# Substitutions in a nanobody against a Kribbella RimI-like enzyme

The nanobody covered a largely helical surface of its target, a ribosomal protein S18 acetylase RimI-like enzyme from Kribbella, where alanine, leucine and phenylalanine side chains lay among charged residues.

Target sequence: MNVREATEADVDTAVDTLTQALVDYPMTRACLDPDGYVERLTQYHRLFLTGIGLPHGGVWVTDDVSAVAIWFPPGLPADVFARHSAAFEELTGSRTALTAEYAKAIALFHPRDPFWLLALAAVHPDRQRQGLGRAVIAPGLATADAAHSPAFVETQDPANVGFYESLGFTVIAELELPHRGPMHYAMYRAADQAGL

Starting nanobody sequence: EVQLVESGGGLVQPGGSLTLSCAASGFTLSNYVMAWYRQAPGKKRELVAGITDSGSTFYMDSVKGRFTISRDNAKNSVYLQMNSLRAEDTAVYYCARYDVFKGLPFLAEISWGQGTLVTVSS

Co-folded model of the target and the binder:
């Protein structure tokens, strides 16, 4: 099993992997309009992948695209995200106000200094528990280490906390999102941990 | 025109108290997450305390129990009550407004005030 950078040829398969793995993920179940949810989730992942990850970040896949990691580099201008805001708002639909409340609740816990963001990562349900998640995330961590940059990840699934801790992240904030929303964990990996 | 104007800084002895105020204009405070940051000489600007539009609060560990952030939406103002001040609290304190993007929960822009100096010295 090899991990490589994704290309445009991988997009459809990567979006399918992300969508199958994350179909019941708490944040997207809360934030995307429930009407036509799976289609919205598919387009949500496609927008992150093709609108931001491939053009501006680092996207890593296994050879069969059964695992995907999307990394955003430090210091992306706000315009990179803002130009897609209308498209994302269409996907949240009736949940746009709730999504804004969630964004406000977590904004205080985003690190002040620039960081590499692990924006999305998933392993196809049929390939889980084979070390593919760690493998597909590792190149972005290596990139951050080479740049002496911290890394940041957020999760709303407490089962992921131990996994990210094993990669050198520590929980810096933990809160229940508004309106009895899911738990939210902000996790930070300091620069220069490994000394390499 | 968005403006954040801090006031209430000054010289205070260790163990003393100050109240910082941030008067907001050009926008309706009630819709925004607000925060106080500080920057000591030669240090990076750091988050001290934050308050969400719903009133939930956050504090850095070194100020918990000593500082209290509050908002008064009717006066379009945010406050930082600082008690039991220590020399390490000496810094320029900045009011900050967070703008989140709709549909993008991980991204916010920050608008800053000009800052107010707090000096804790014998």
């Amino acid at each position: 099993m090899n991990v490589r950078e994704a290309t445009e040829a991988d997009v459809d398969t990567a979006v399918d992997t992300l969508t199958q793995a994350l179909v019941d993920y708490p944040m997207t179940r809360a934030c995307l309009d429930p009407d036509g949810y799976v289609e919205r989730l598919t387009q949500y992942h496609r927008l992150f992948l093709t609108g931001i990850g491939l053009p501006h970040g680092g996207v890593w896949v296994t050879d069969d695209v059964s695992a995907v990691a999307i990394w955003f580099p430090p210091g992306l201008p706000a315009d990179v995200f803002a130009r897609h805001s209308a498209a994302f708002e269409e996907l949240t639909g009736s949940r746009t106000a709730l999504t804004a409340e969630y964004a406000k609740a977590i904004a205080l816990f985003h690190p002040r200094d620039p960081f590499w963001l692990l924006a999305l990562a998933a392993v196809h349900p049929d390939r889980q528990r084979q070390g593919l998640g760690r493998a597909v995330i590792a190149p972005g961590l290596a990139t951050a280490d080479a740049a002496h940059s911290p890394a940041f990840v957020e999760t709303q699934d407490p089962a992921n906390v131990g996994f990210y801790e094993s990669l050198g992240f520590t929980v810096i904030a933990e809160l229940e999102l508004p309106h009895r929303g899911p738990m939210h964990y902000a996790m930070y990996r300091a620069a220069d941990q490994a000394g390499l | 025109e968005v403006q954040l104007v801090e006031s209430g800084g000054g010289l205070v002895q260790p163990g003393g108290s100050l109240t910082l105020s941030c008067a907001a204009s050009g926008f309706t405070l009630s819709n925004y997450v607000m925060a106080w940051y500080r920057q000591a000489p030669g240090k990076k600007r750091e988050l001290v305390a934050g308050i969400t539009d719903s009133g939930s609060t956050f504090y850095m560990d070194s100020v918990k129990g000593r500082f209290t952030i509050s908002r008064d939406n009717a006066k379009n103002s945010v406050y930082l009550q600082m008690n039991s001040l220590r020399a390490e609290d000496t810094a320029v304190y900045y009011c900050a407004r967070y703008d989140v993007f709709k549909g993008l929960p991980f991204l916010a822009e920050i608008s800053w005030g000009q800052g107010t100096l707090v000096t804790v010295s014998s």

At the start, the binder's CDR1, CDR2 and framework met the target between Lys104 and Asp113, while CDR3 also reached across to target Phe81 and Phe88. Numbering is sequential along each chain and follows no antibody scheme. All structures and outcomes here were computed predictions, and none was measured in a laboratory. Each step applied one or more substitutions to the running best and was judged against it.

## Step 1: Ile51 to Phe

Binder Ile51, in CDR2, only grazed target Leu108. Giving the binder Phe here resulted in a large predicted loss of binding, and the starting design was kept. Phe51 had no stable target contact, and binder Phe106 lost its packing against target Phe72 and Leu117. The larger ring may have disturbed the nanobody's own structure, affecting the interface indirectly.

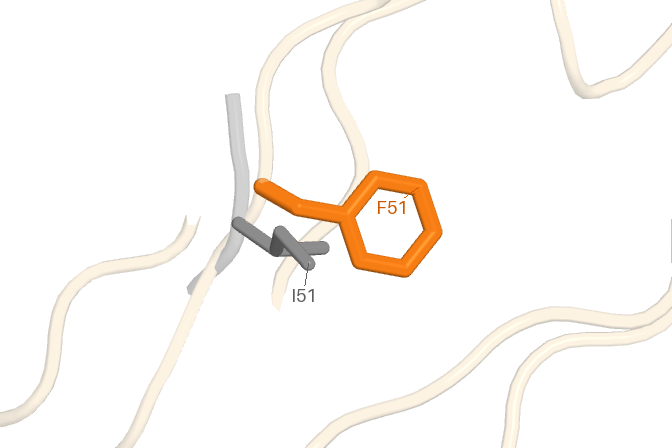
Ile51 to Phe is shown with the old side chain gray and the new one orange, with no target residue (blue in other close-ups) near enough to draw. Each close-up shows one of several predicted models, with close polar atoms joined by dashes; the text follows the consensus of the predictions, so the two can differ.

## Step 2: Tyr98 to Leu

Binder Tyr98, in CDR3, rested against Ala107 and Leu108 on a target helix. Taken on its own, the change to Leu appeared to favor predicted binding, and it was carried forward. Leu98 touched the same residues, while binder Met60 gained contact with target Phe109 and binder Phe106 left target Phe48. A smaller aliphatic side chain probably fitted this nonpolar patch better than a ring.

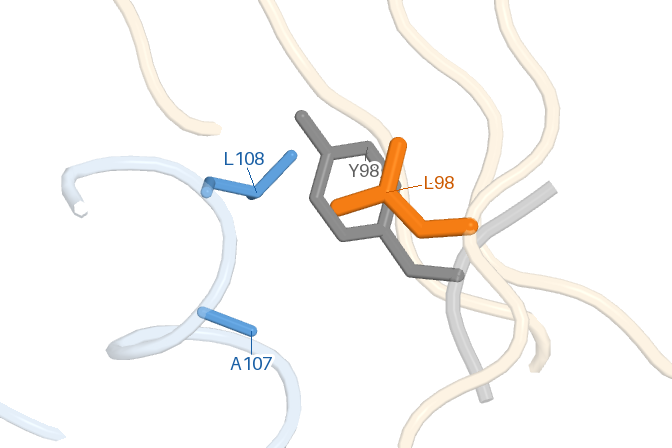
Tyr98 to Leu is shown with target Ala107 and Leu108.

## Step 3: Ala35 to Glu and Ile110 to Val

Binder Ala35, in CDR1, lightly touched target Leu108, and binder Ile110, in CDR3, lay against target Arg112. After their replacement by Glu and Val, respectively, modelled binding deteriorated sharply, and neither was kept. The variant could not be placed reliably on the target. Burying a carboxylate near Leu108 was a plausible cause, although the substitutions were not separated.

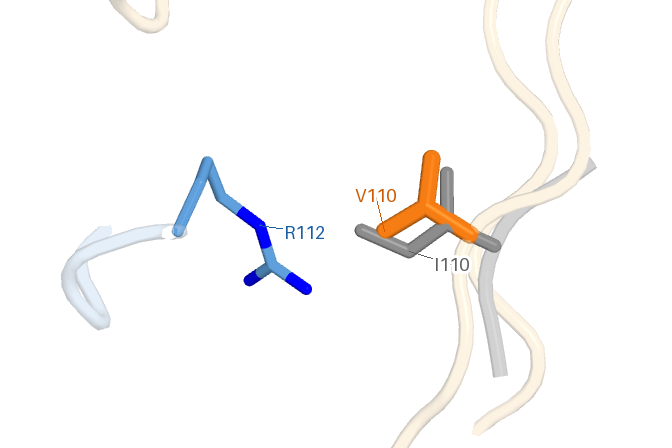
Ile110 to Val is shown beside target Arg112, with the variant overlaid on the earlier design's pose.

## Step 4: Asp53 to Glu

Binder Asp53, in CDR2, formed a salt bridge with target Lys104 and sat near the like-charged target Glu101. Lengthening it to Glu was predicted to give a looser binder than the running best, so Asp stayed. Glu53 kept the bridge but now touched Glu101, and the binder shifted, losing contacts with target Ala105, Phe109 and Arg112. The extra methylene may have pressed the negative charges together.

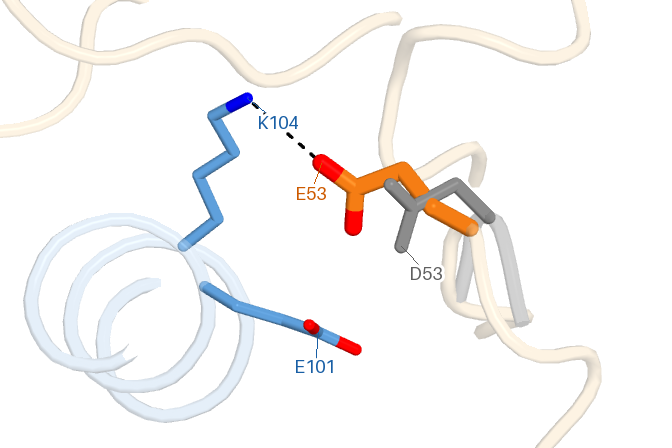
Asp53 to Glu is shown with target Glu101 and Lys104, with the old binder overlaid on the new pose.

## Step 5: Phe58 to Tyr

Binder Phe58, in CDR2, lay on a hydrophobic patch of target Ala105, Leu108, Phe109 and Leu175. When the binder took on Tyr, the result was a predicted improvement in binding and a new running best. Tyr58 kept those partners, and binder Thr52 gained contact with target Lys104. The hydroxyl formed no identified hydrogen bond to the target, so the contacts did not fully explain the gain.

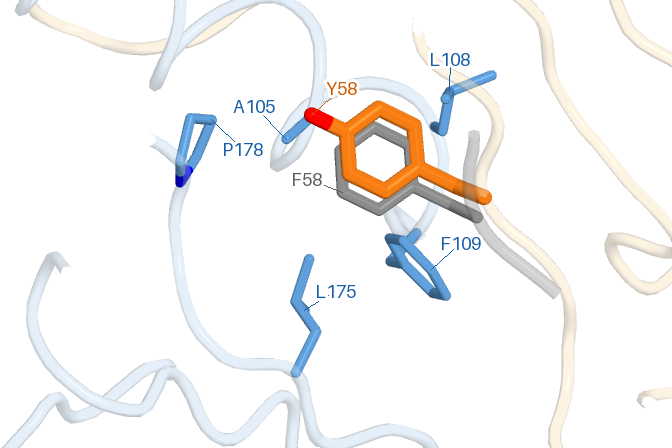
Phe58 to Tyr is shown with target Ala105, Leu108, Phe109, Leu175 and Pro178.

## Step 6: Asp53 to Arg

Binder Asp53 still paired with target Lys104. By itself, the change to Arg appeared to strongly disfavor computed binding, and it was discarded. No dependable arrangement of the complex emerged. Reversing the charge presumably replaced attraction to the lysine with repulsion, while also adding bulk.

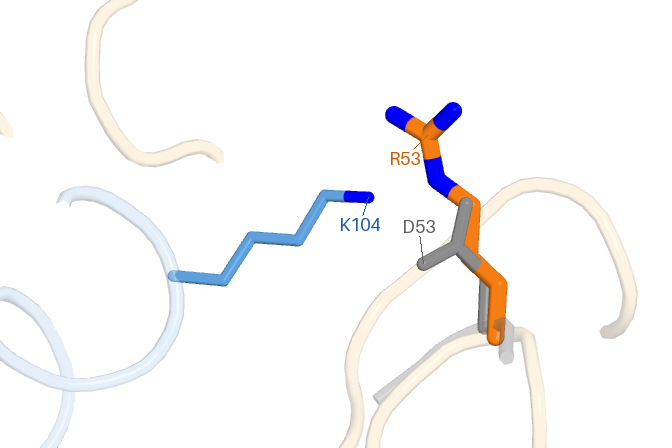
Asp53 to Arg is shown near target Lys104, with the variant overlaid on the earlier design's pose.

## Step 7: Leu98 to Phe

Binder Leu98 contacted target Ala107 and Leu108. After its replacement by Phe, predicted binding deteriorated, and Leu was retained. The ring reached the same residues, while packing against target Lys104 passed from binder Thr52 to Asp53. Since both Tyr and Phe fared worse than Leu, the ring's size or shape seemed a likelier problem than the tyrosine hydroxyl.

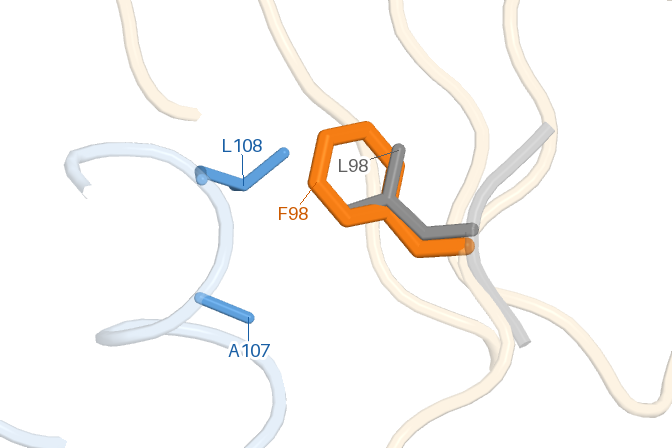
Leu98 to Phe is shown with target Ala107 and Leu108.

## Step 8: Gly50 to Ile

Binder Gly50, in CDR2, made marginal contact with target Leu108. Ile here was expected to make the binder far looser than the running best, and it was not adopted. The variant's position on the target was uncertain. The branched side chain probably lacked room where the target helix approached the nanobody, even though its chemistry suited leucine.

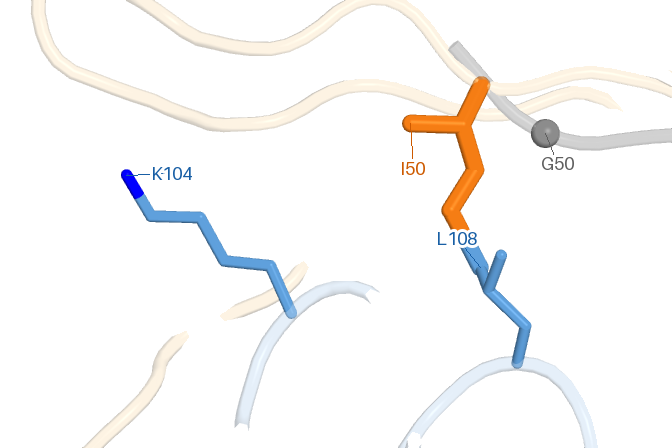
Gly50 to Ile is shown with target Lys104 and Leu108.

## Step 9: Asp53 to Gly and Leu107 to Glu

Binder Asp53 bridged to target Lys104, and binder Leu107, in CDR3, leaned on target Phe81. Introducing Gly and Glu, respectively, produced a large loss of modelled binding, and both were dropped. Gly53 had no lasting target contact, Glu107 remained against Phe81, and binder Pro105 moved from target Phe48 and Phe81 to Ala103. The lost salt bridge, the charge on an aromatic surface, or both could have been responsible.

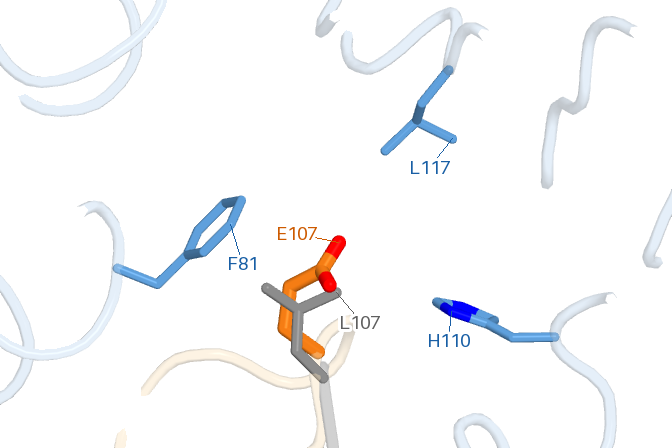
Leu107 to Glu is shown with target Phe81, His110 and Leu117.

## Step 10: Val100 to Tyr and Leu107 to Gln

In CDR3, binder Val100 touched target Ala103, Lys104 and Ala107, and binder Leu107 touched target Phe81. Taken together, Tyr100 and Gln107 appeared about neutral for predicted binding, leaving the running best unchanged. Tyr100 exchanged target Ala107 for Ala100, and Gln107 stayed against Phe81. Both sites seemed to tolerate these uncharged replacements, although opposing effects could have cancelled.

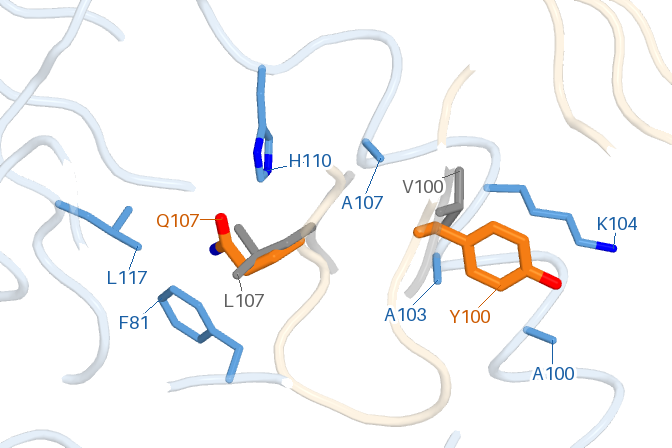
Val100 to Tyr and Leu107 to Gln are shown with target residues including Phe81, Ala100, Ala103 and Lys104.

## Step 11: Pro105 to Ser and Leu107 to Phe

Binder Pro105, in CDR3, contacted target Phe48 and Phe81, the latter shared with binder Leu107. With Ser105 and Phe107 in place, computed binding improved, and both were carried forward. Ser105 touched only Phe81, whereas Phe107 reached target Phe81, His110 and Leu117; binder Phe106 lost contact with target Tyr102. The broader ring may have filled this region better, or serine may have relaxed the loop, but neither effect was isolated.

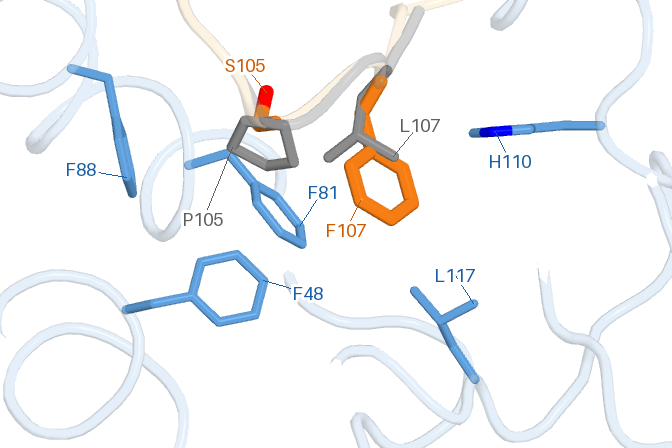
Pro105 to Ser and Leu107 to Phe are shown with target Phe48, Phe81, Phe88, His110 and Leu117.

## Step 12: Ser105 to Gln

Binder Ser105 rested on target Phe81. Gln was predicted to leave the binder neither appreciably tighter nor looser, so Ser remained. Gln105 packed against target Phe81 and Phe88 and formed hydrogen bonds with target Ser85 and the Phe81 backbone. These additions may only have repaid the cost of desolvating and ordering a longer polar side chain.

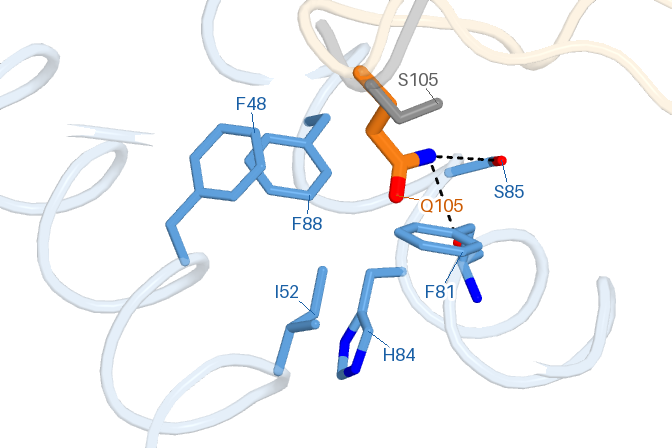
Ser105 to Gln is shown with target residues including Phe81, Ser85 and Phe88.

## Step 13: Leu104 to Phe and Ile110 to Val

Binder Leu104, in CDR3, sat among target Cys31, Tyr44, Thr92 and Thr99, while binder Ile110 met target Arg112. Adopting Phe104 and Val110 brought essentially no change in predicted binding, and the pair was not kept. Phe104 contacted target Met27, Thr28, Cys31, Leu32, Tyr44 and Phe88, and Val110 still met Arg112. The pocket apparently accepted either hydrophobic residue. Tolerance of Val110 here also pointed toward Glu35 as the liability in step 3.

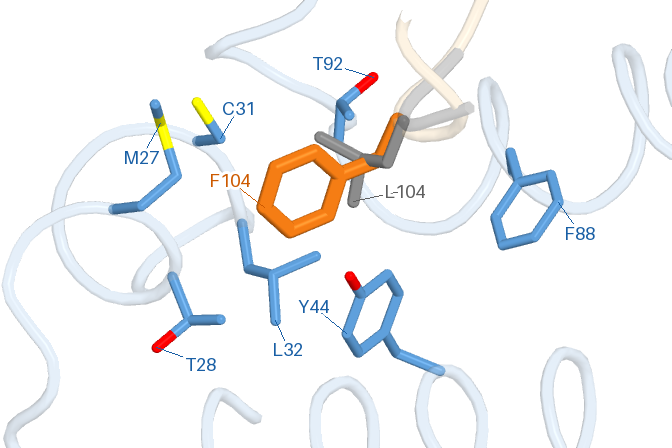
Leu104 to Phe is shown with target residues including Met27, Cys31, Tyr44 and Phe88.

## Step 14: Tyr58 to Arg

Binder Tyr58 covered target Ala105, Leu108, Phe109 and Leu175. On its own, Arg appeared to disfavor modelled binding markedly, and Tyr was retained. Arg58 still touched Leu108 and Phe109 and hydrogen-bonded to the Leu108 backbone, but the pose shifted. Binder Tyr37 lost its own bond to that backbone, and binder Leu47 and Met60 left Phe109. A flexible, charged chain was probably a poor replacement for a ring on this hydrophobic patch.

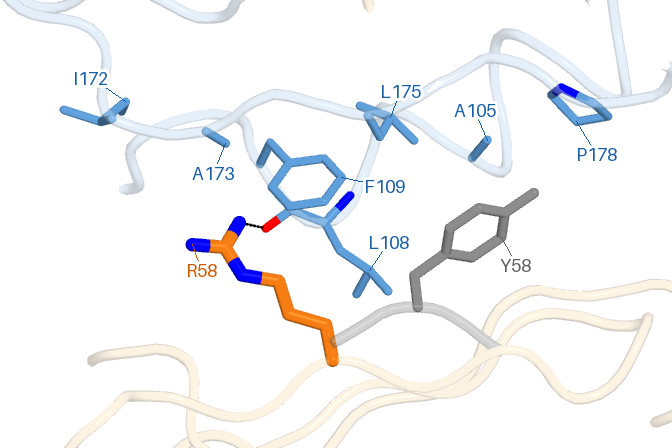
Tyr58 to Arg is shown with target residues including Ala105, Leu108, Phe109 and Leu175.

## Step 15: Tyr58 to Phe

This substitution removed the hydroxyl from binder Tyr58, which occupied the same patch. Predicted binding deteriorated, and the running best stood. Phe58 kept the tyrosine's partners and added target Pro178, while binder Ser54 gained a hydrogen bond to target Glu101 and binder Lys102 a salt bridge to target Glu89. These gains did not explain the decline, but the preference for Tyr agreed with step 5.

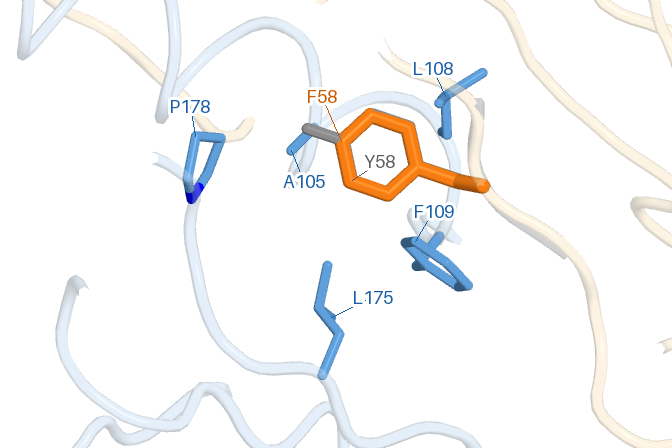
Tyr58 to Phe is shown with target Ala105, Leu108, Phe109, Leu175 and Pro178.

## Step 16: Asp53 to Arg and Lys102 to Asn

Binder Asp53 paired with target Lys104, and binder Lys102, in CDR3, made a backbone hydrogen bond to target Ser85. Arg53 with Asn102 was predicted to make a much looser binder than the running best, and both were rejected. The complex had no reliable geometry. Arg53 alone had behaved similarly in step 6, so charge reversal probably sufficed, leaving the effect of Asn102 unknown.

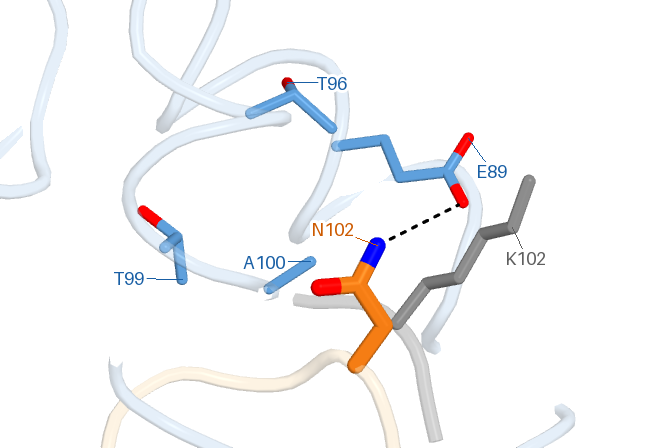
Lys102 to Asn is shown with target Glu89, Thr96, Thr99 and Ala100.

## The final design and what the target favored

The overall best was the design from step 11, which carried Phe58 to Tyr, Tyr98 to Leu, Pro105 to Ser and Leu107 to Phe. Its predicted binding was far better than that of the start, and its interface was modelled with confidence.

Final nanobody sequence: EVQLVESGGGLVQPGGSLTLSCAASGFTLSNYVMAWYRQAPGKKRELVAGITDSGSTYYMDSVKGRFTISRDNAKNSVYLQMNSLRAEDTAVYYCARLDVFKGLSFFAEISWGQGTLVTVSS

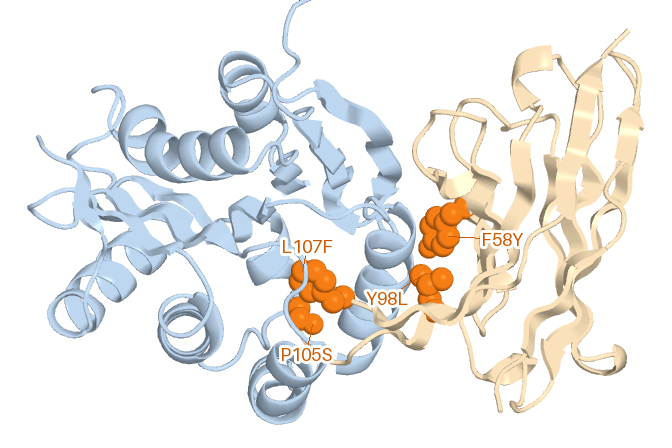
The final complex is shown with the target pale blue, the binder pale orange and the side chains that differ from the start as orange spheres.

The predictions favored a close nonpolar fit along the target helix from Ala103 to Phe109. On the binder, this meant an aromatic residue at position 58, preferably Tyr, and Leu over a ring at 98, together with a short acidic Asp53 facing target Lys104. Binder Tyr37 and Lys44 engaged target Arg112 and Asp113, respectively, but were never varied. In CDR3, the predictions favored Phe107 together with Ser105 against target Phe81, and seemed to accept Leu or Phe at 104.

They argued against added bulk at binder positions 50 and 51, against lengthening Asp53 or reversing its charge, and against Arg at 58. Less certainly, because these came with other substitutions, they disfavored Gly at 53 and Glu at 35 or 107. Additional contacts alone did not ensure better predicted binding, which seemed to depend more on matching each site in size, shape and charge.